# Antibody Fv variants against a Ligilactobacillus HTH arsR-type domain-containing protein

Target sequence: MMTVGSGLSSRQSKILNDFENELDVLTALADDKRQHLITLLCEHSREGLTVSEITRMMPITQPAVSHHLKILRKAGLVTYDKRGLESIYRLTLREPFERLEKNIHAMSVWIN

Starting Fv, numbered sequentially along each chain: VH: EVTLKESGPALVKPTQTLTLTCTFSGFSLSTSGMGVGWIRQPPGKALEWLANIYGIGKKKYNPSLKNRLTISKDTSKNQVVLTMTNMDPVDTATYYCARLWYGYFAVWGQGTMVTVSS VL: DIQMTQSPSSLSASVGDRVTITCLASEDIYLELAWYQQKPGKAPKLLIYAASNLESGVPSRFSGSGSGTDYTLTISSLQPEDFATYYCQQQLRSPLTFGGGTKVEIK

Predicted structure:
């Protein structure tokens, strides 16, 4: 219930703060090149893709591919494993999406 | 051969809504990353990006135009339509549509001059 | 927003001269830069994409270079038909932004 002085309960404040902490995921998804990158990685989910392979599939520069992958990685949406001197990128959507789903559900039920 | 052609009114009064149509041929909006963009150029001034629409329906707008812009497509007619509300004399410009590949404007229409005056 | 600053705003040169036009981005754009040529009364024409890739049909005297925030268009031997205004444009992210243009005049 609402408290005097703040307008939000401690639980409501925590729910909103947790959602703000998920802004990196929302920001990472809000770009057309990163959405295309996610699509490519979905299509190659078994083998993954290197930066070089992604660059051959997208009409953007290799430095831009690396930049976008860094944003996705910092948001927890991709990871990589080493294969010799190359990094093999794969999606890691489950945990970030489960966190976001939980936060959105809490907002829709507990704050609305 | 890829071609684009702009059509619409040459003269618009202040506060009216401008509607421009881009009719294109030689390419399909069904390809990922392919789209149509609108760019304007006031007389003697630099190019200014207005909006993009992609084959999958994704739309992007220049935020400096304060939600005055709406872009849509009619794939069956190979057309893209731009509307711009609340026109002002400072919006007087040549308006171009162009084939968009991810963010590069590879082929441009000839442009259409739109004058905004009383 | 990514601001693109172009210099010089105009220049005059003779046929055969090497001409260099500079484009500065307000932040790293990772080679996501295009150059356009616009002749008076005409629509712009794409010359270079991804900072250094020549568009099909563009003469080899045109070249692009640079990285990070600093980019350059070079015309190795200026020709009479190169009289035009040149624009750079970043495509890293929306809003897509153009430089202010460089008008090249031939003596």
């Amino acid at each position: 219930m609402m408290t005097v002085g703040s307008g939000l309960s401690s639980r409501q404040s925590k729910i909103l703060n947790d959602f703000e902490n998920e802004l990196d995921v929302l920001t990472a998804l809000a770009d057309d090149k990163r959405q295309h990158l996610i699509t490519l990685l979905c299509e190659h989910s078994r083998e993954g893709l290197t930066v070089s392979e992604i660059t051959r599939m997208m009409p953007i520069t290799q430095p831009a591919v690396s930049h976008h992958l860094k944003i996705l990685r910092k948001a927890g949406l991709v990871t990589y494993d080493k294969r010799g001197l190359e990094s093999i990128y794969r999606l890691t959507l489950r945990e970030p999406f489960e966190r976001l789903e939980k936060n959105i559900h809490a907002m829709s039920v507990w704050i609305n | 051969e890829v071609t684009l052609k702009e059509s619409g009114p040459a003269l618009v009064k202040p506060t009216q809504t401008l509607t421009l149509t881009c009719t294109f041929s030689g390419f399909s909006l069904s390809t990922s990353g392919m789209g149509v963009g609108w760019i304007r150029q006031p007389p003697g001034k630099a190019l200014e990006w207005l909006a993009n629409i992609y084959g999958i329906g994704k739309k992007k707008y220049n935020p400096s135009l304060k939600n005055r812009l709406t872009i849509s497509k009619d794939t069956s007619k190979n057309q893209v339509v731009l509307t711009m509300t609340n026109m002002d004399p400072v919006d007087t410009a040549t308006y171009y549509c162009a084939r968009l590949w991810y963010g590069y404007f590879a082929v441009w229409g000839q442009g259409t001059m739109v004058t905004v005056s009383s | 927003d990514i601001q693109m600053t172009q210099s010089p705003s105009s220049l005059s040169a003779s046929v055969g001269d090497r001409v260099t036009i500079t484009c500065l981005a307000s932040e790293d754009i990772y080679l996501e830069l295009a150059w356009y040529q616009q002749k008076p009364g005409k629509a712009p024409k794409l010359l270079i994409y991804a900072a250094s890739n020549l568009e099909s049909g563009v003469p080899s005297r045109f070249s692009g270079s640079g990285s990070g925030t600093d980019y350059t268009l070079t015309i190795s031997s200026l020709q009479p038909e190169d009289f035009a205004t040149y624009y750079c444009q970043q495509q890293l992210r929306s809003p897509l932004t153009f430089g202010g243009g460089t008008k090249v005049e031939i003596k």

All structures and effects on binding were computed, not measured, and reflect how a structure prediction model judged the interface.

## The light-chain loops and CDR-H3

Step 1, light-chain Tyr30Ser in CDR-L1, was predicted to weaken binding greatly compared with the starting design, the initial reference. The tyrosine had packed against target Pro63, Ala64 and His67 and hydrogen-bonded to His67, while its backbone bonded to target Thr61. With serine, the Fv could not be placed reliably, probably because so small a side chain cannot cover this helical patch.

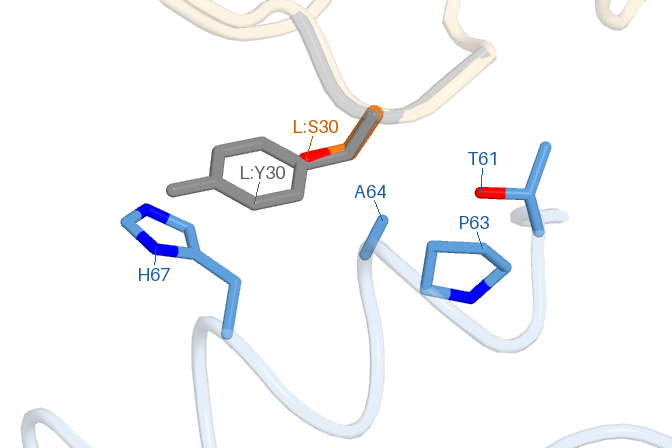
Light-chain Tyr30Ser laid onto the reference pose, with the old side chain in gray, the new one in orange, and target Thr61, Pro63, Ala64 and His67 in blue. In every panel, a dashed line is a polar contact in that particular model; the discussion ignores those that don't recur across predictions.

In step 2, light-chain Leu92Trp in CDR-L3 sharply decreased predicted affinity. Leu92 had made a backbone hydrogen bond to target Lys33, and the variant had no dependable binding mode. Tryptophan offers the same backbone, so the likelier problem was fitting its large indole ring.

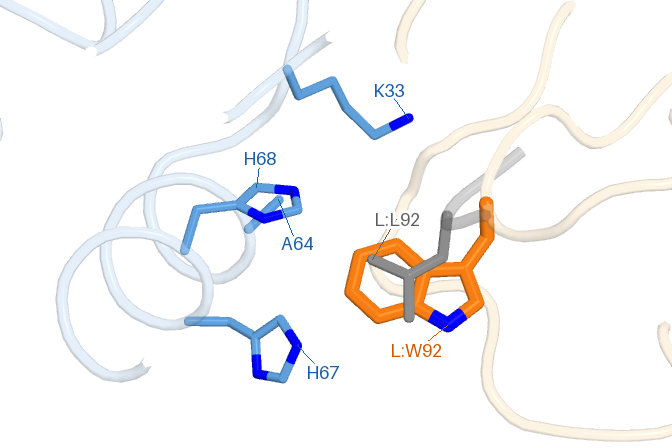
Light-chain Leu92Trp with target Lys33, Ala64, His67 and His68.

Heavy-chain Trp101Leu in CDR-H3, step 3, was predicted to be neutral and was not kept. Tryptophan had rested on target Pro59, whereas leucine made no lasting contact. That ring-on-proline packing apparently contributed little.

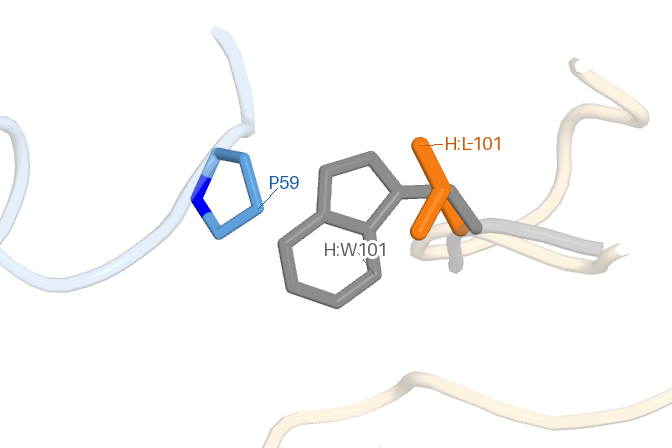
Heavy-chain Trp101Leu beside target Pro59.

Step 4 made the CDR-L1 change light-chain Glu32Gly, which was predicted to be strongly deleterious. Glutamate had packed against target Ile60, Thr61 and Ala64 and hydrogen-bonded to both the backbone and the side chain of Thr61. Glycine removes the carboxylate and loosens the loop, either of which could explain why no well-defined complex emerged.

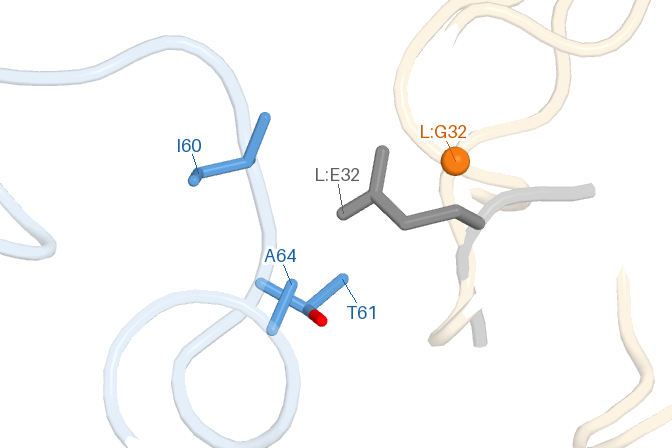
Light-chain Glu32Gly with target Ile60, Thr61 and Ala64.

With light-chain Tyr30Glu in step 5, predicted affinity fell steeply. The Fv's position on the target was again uncertain. Glutamate reaches further than serine, but a flexible, charged side chain seemed no better at replacing a flat ring against target Pro63, Ala64 and His67.

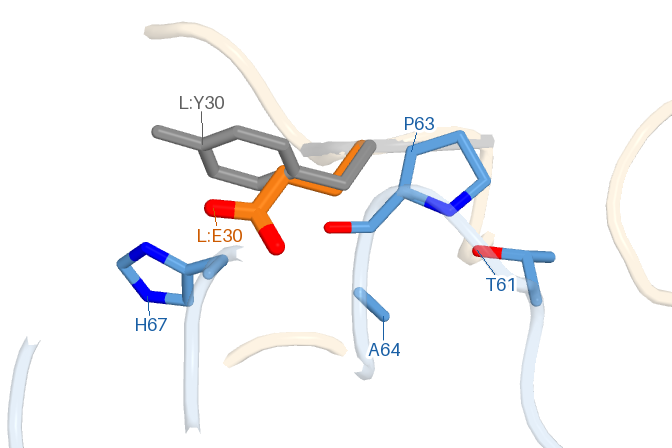
Light-chain Tyr30Glu laid onto the reference pose, with target Thr61, Pro63, Ala64 and His67.

## CDR-H2 near target Asp32

Step 6, heavy-chain Lys60Gln, left predicted affinity about the same, and the starting design remained the reference. Lysine had made no consistent contact, and glutamine only grazed target Asp32. Removing the positive charge therefore seemed to matter little, even near an acidic residue.

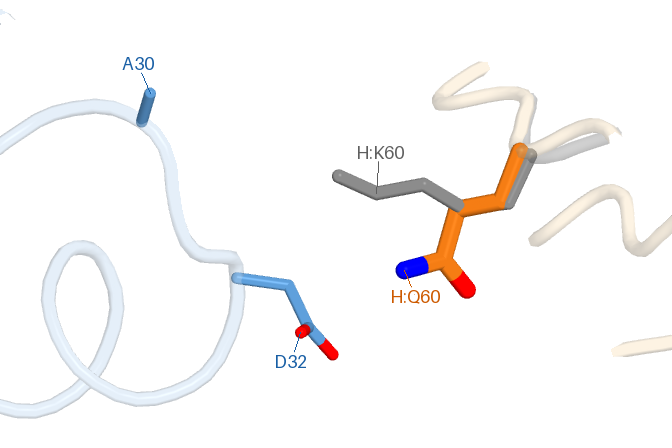
Heavy-chain Lys60Gln with target Ala30 and Asp32.

Step 7, heavy-chain Lys60Tyr, was predicted to strengthen binding, and this variant became the reference. Where lysine had not engaged the target, tyrosine brushed target Asp32. Glutamine had done as much, so these contacts did not explain the gain, although a rigid ring may suit the edge of the interface better than a flexible chain.

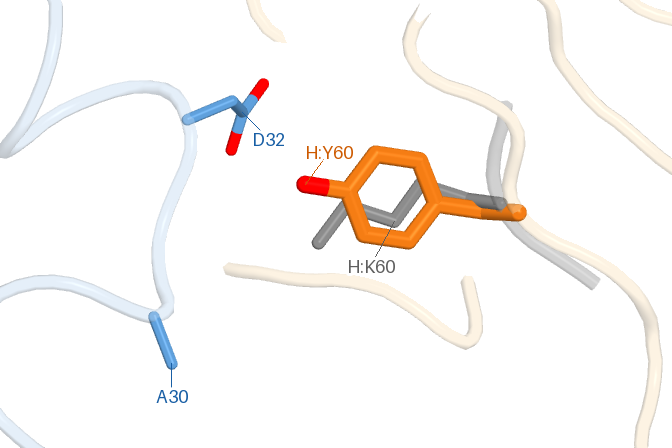
Heavy-chain Lys60Tyr with target Ala30 and Asp32.

## The light chain around target Thr61 and Pro63

Light-chain Leu31Tyr in CDR-L1, step 8, was predicted to weaken binding severely. Leucine had lain against target Thr61 and Pro63, and the tyrosine variant gave no trustworthy pose. The site may have room for a compact aliphatic group but not for a longer, stiffer ring.

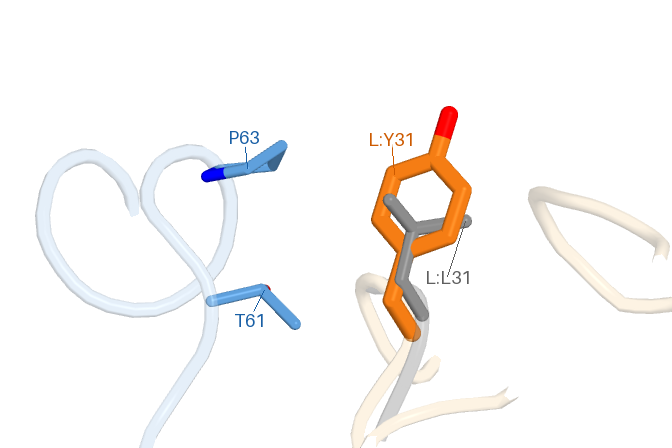
Light-chain Leu31Tyr with target Thr61 and Pro63.

In step 9, light-chain Ala50Tyr in CDR-L2 caused a large drop in predicted affinity. Alanine had only just reached target Thr61, and with tyrosine the docking became unreliable. Any gap beside this target loop was probably too narrow for an aromatic ring.

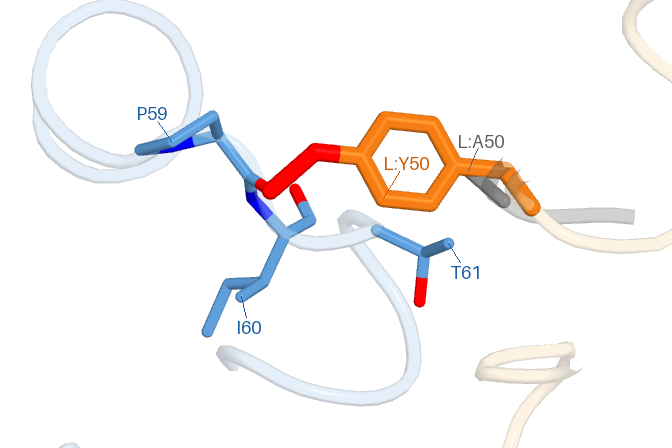
Light-chain Ala50Tyr with target Pro59, Ile60 and Thr61.

Step 10 introduced light-chain Tyr30Phe, which was predicted to be neutral, so tyrosine stayed. Phenylalanine kept the packing against target Pro63, Ala64 and His67 and the backbone bond to Thr61, losing only the hydrogen bond to His67. Together with the serine and glutamate results, this suggested that the ring mattered and the hydroxyl was dispensable.

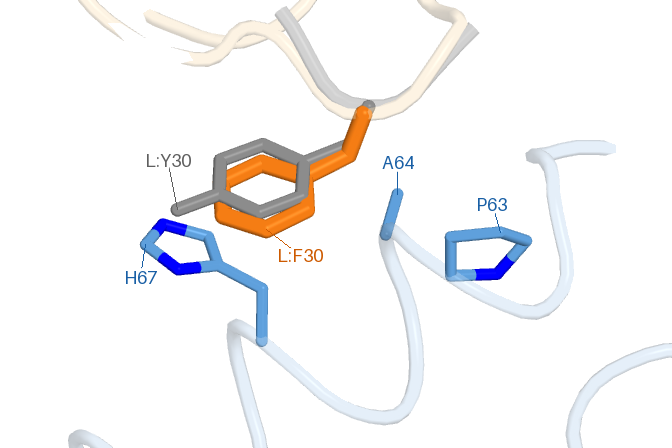
Light-chain Tyr30Phe with target Pro63, Ala64 and His67.

## CDR-H2 and CDR-L3 at target Asp32 and Lys33

Heavy-chain Tyr54Lys in CDR-H2, step 11, was predicted to be deleterious. In the reference, Tyr54 hydrogen-bonded to target Asp32, but lysine found no stable partner despite its complementary charge. Heavy-chain Tyr102 also lost its packing against target Lys33 and Ile60, hinting that Tyr54 helped to seat the neighbouring loop.

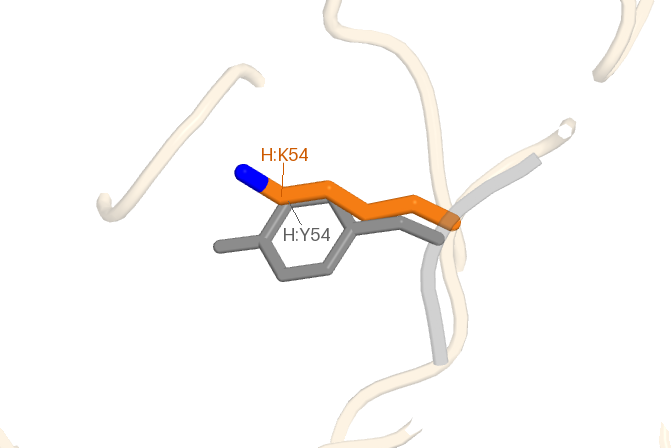
Heavy-chain Tyr54Lys, with the reference Fv laid onto the new pose.

Step 12, light-chain Leu92Lys, greatly decreased predicted affinity. Leucine's backbone had bonded to target Lys33, while the variant yielded no convincing complex. Repulsion between the lysines was plausible, but uncharged tryptophan had also fared badly, so the broader inference was a preference for a medium-sized hydrophobic residue.

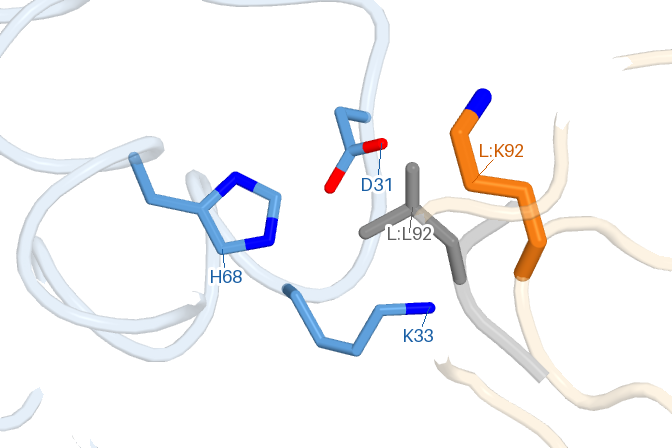
Light-chain Leu92Lys with target Asp31, Lys33 and His68.

## CDR-L2 beside target Thr61

In step 13, light-chain Ala50Asn was predicted to be beneficial, and it joined heavy-chain Tyr60 in the reference. Asparagine packed against target Thr61, which alanine had merely skimmed, and light-chain Glu32 gained a salt bridge to target Lys33. A modest increase in size appeared to fill a space that tyrosine had overfilled.

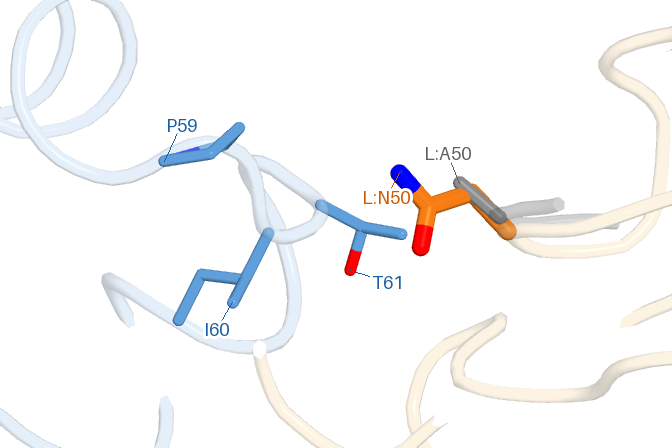
Light-chain Ala50Asn with target Pro59, Ile60 and Thr61.

In step 14, light-chain Asn50Asp was predicted to weaken binding drastically. Asparagine had sat against target Thr61, but the aspartate variant could not be docked with confidence. The two residues are nearly the same size, which pointed to chemistry: a carboxylate is costly to bury and might repel light-chain Glu32, which contacted the same threonine.

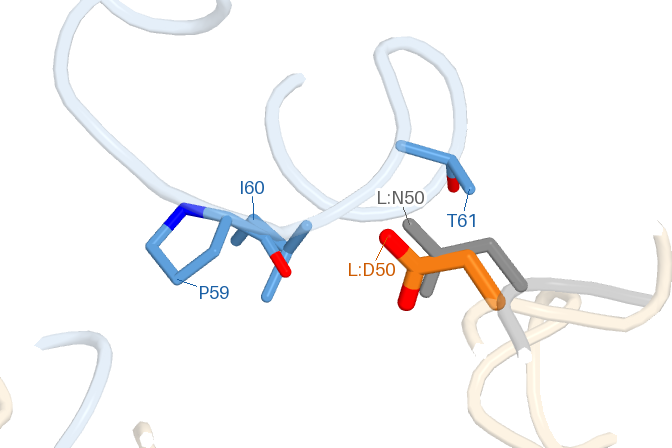
Light-chain Asn50Asp with target Pro59, Ile60 and Thr61.

## Around target Lys33 and His36

With light-chain Gln91Tyr in CDR-L3, step 15, predicted affinity decreased. The backbone hydrogen bond to target Lys33 survived, but light-chain Glu32 lost a hydrogen bond to target Thr61. The cost may thus have been indirect, with the bulkier ring disturbing a neighbour.

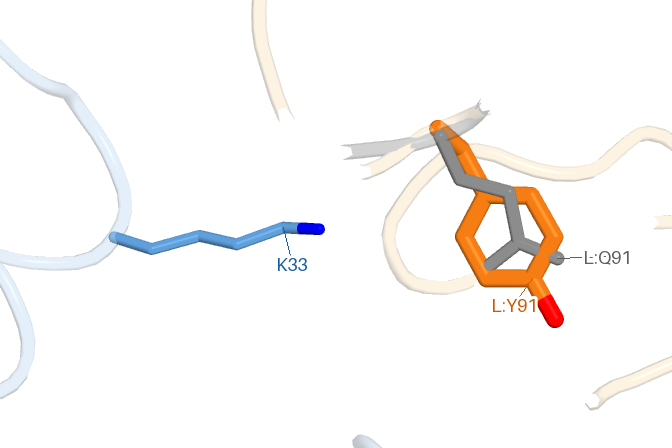
Light-chain Gln91Tyr beside target Lys33.

Step 16, heavy-chain Ser32Gly in CDR-H1, made no appreciable difference to predicted binding and was not carried forward. Serine had been in marginal contact with target His36, and glycine had no persistent contact, as would fit a peripheral position.

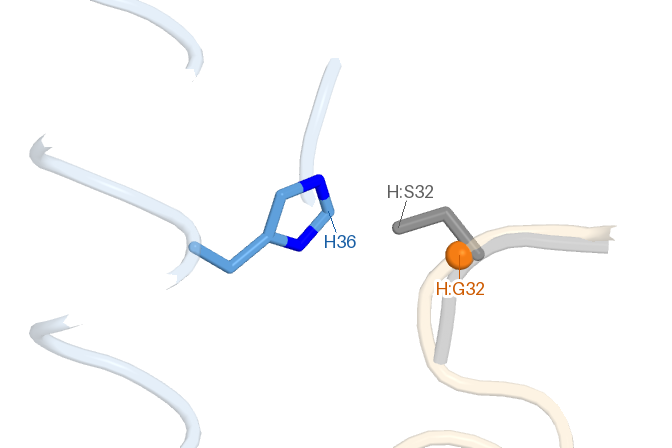
Heavy-chain Ser32Gly beside target His36.

Heavy-chain Tyr102Trp in CDR-H3, step 17, increased predicted affinity and entered the reference. Tyrosine had hydrogen-bonded to target His36 and packed against His36, Pro59 and Ile60. Tryptophan gave up the hydrogen bond but extended the packing to target Met58, and light-chain Glu32 gained packing against target Thr61. Broader coverage of this largely nonpolar patch probably outweighed the lost bond.

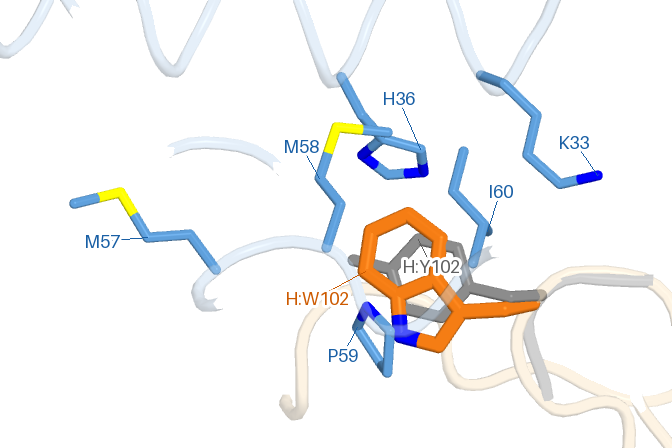
Heavy-chain Tyr102Trp with target Lys33, His36, Met57, Met58, Pro59 and Ile60.

## The whole interface

The best design combined heavy-chain Lys60Tyr and Tyr102Trp with light-chain Ala50Asn. It was predicted to bind far more strongly than the start, and its interface was modelled with moderate confidence. In this model, heavy-chain Tyr60 packed against target Asp32 and hydrogen-bonded to that residue's backbone and to target Gln35, offering a possible reason for its benefit that had not been visible in step 7.

Best design: VH: EVTLKESGPALVKPTQTLTLTCTFSGFSLSTSGMGVGWIRQPPGKALEWLANIYGIGKKYYNPSLKNRLTISKDTSKNQVVLTMTNMDPVDTATYYCARLWWGYFAVWGQGTMVTVSS VL: DIQMTQSPSSLSASVGDRVTITCLASEDIYLELAWYQQKPGKAPKLLIYNASNLESGVPSRFSGSGSGTDYTLTISSLQPEDFATYYCQQQLRSPLTFGGGTKVEIK

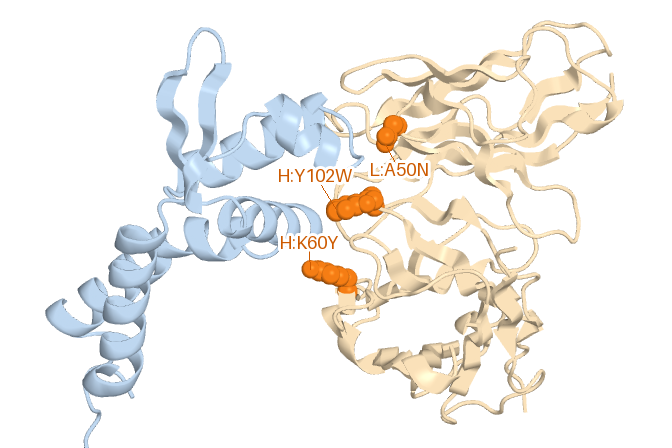
The whole complex, with the target in pale blue, the Fv in pale orange, and the side chains that differ from the start as orange spheres.

On the light chain, the predictions favored a close fit to the target stretch from Thr61 to His67. That meant an aromatic ring at light-chain position 30, either tyrosine or phenylalanine, along with leucine at 31, glutamate at 32 to link target Thr61 and Lys33, and a small neutral amide at 50. Light-chain Gln91 and Leu92 held target Lys33 through their backbones, yet their side chains were preferred to every replacement tried.

On the heavy chain, the predictions favored tyrosines at 54 and 60 beside target Asp32, and tryptophan at 102 across target His36 and Met58 to Ile60. Heavy-chain Lys58 bonded to target Gln35 but was never varied, while heavy-chain positions 32 and 101 each tolerated a smaller residue.

The changes to avoid lay mostly on the light chain: bulky aromatics at 31, 50, 91 or 92, acidic residues at 30 or 50, lysine at 92, and loss of the ring at 30 or the side chain at 32. Lysine was also disfavored at heavy-chain position 54, even with an acidic target residue nearby.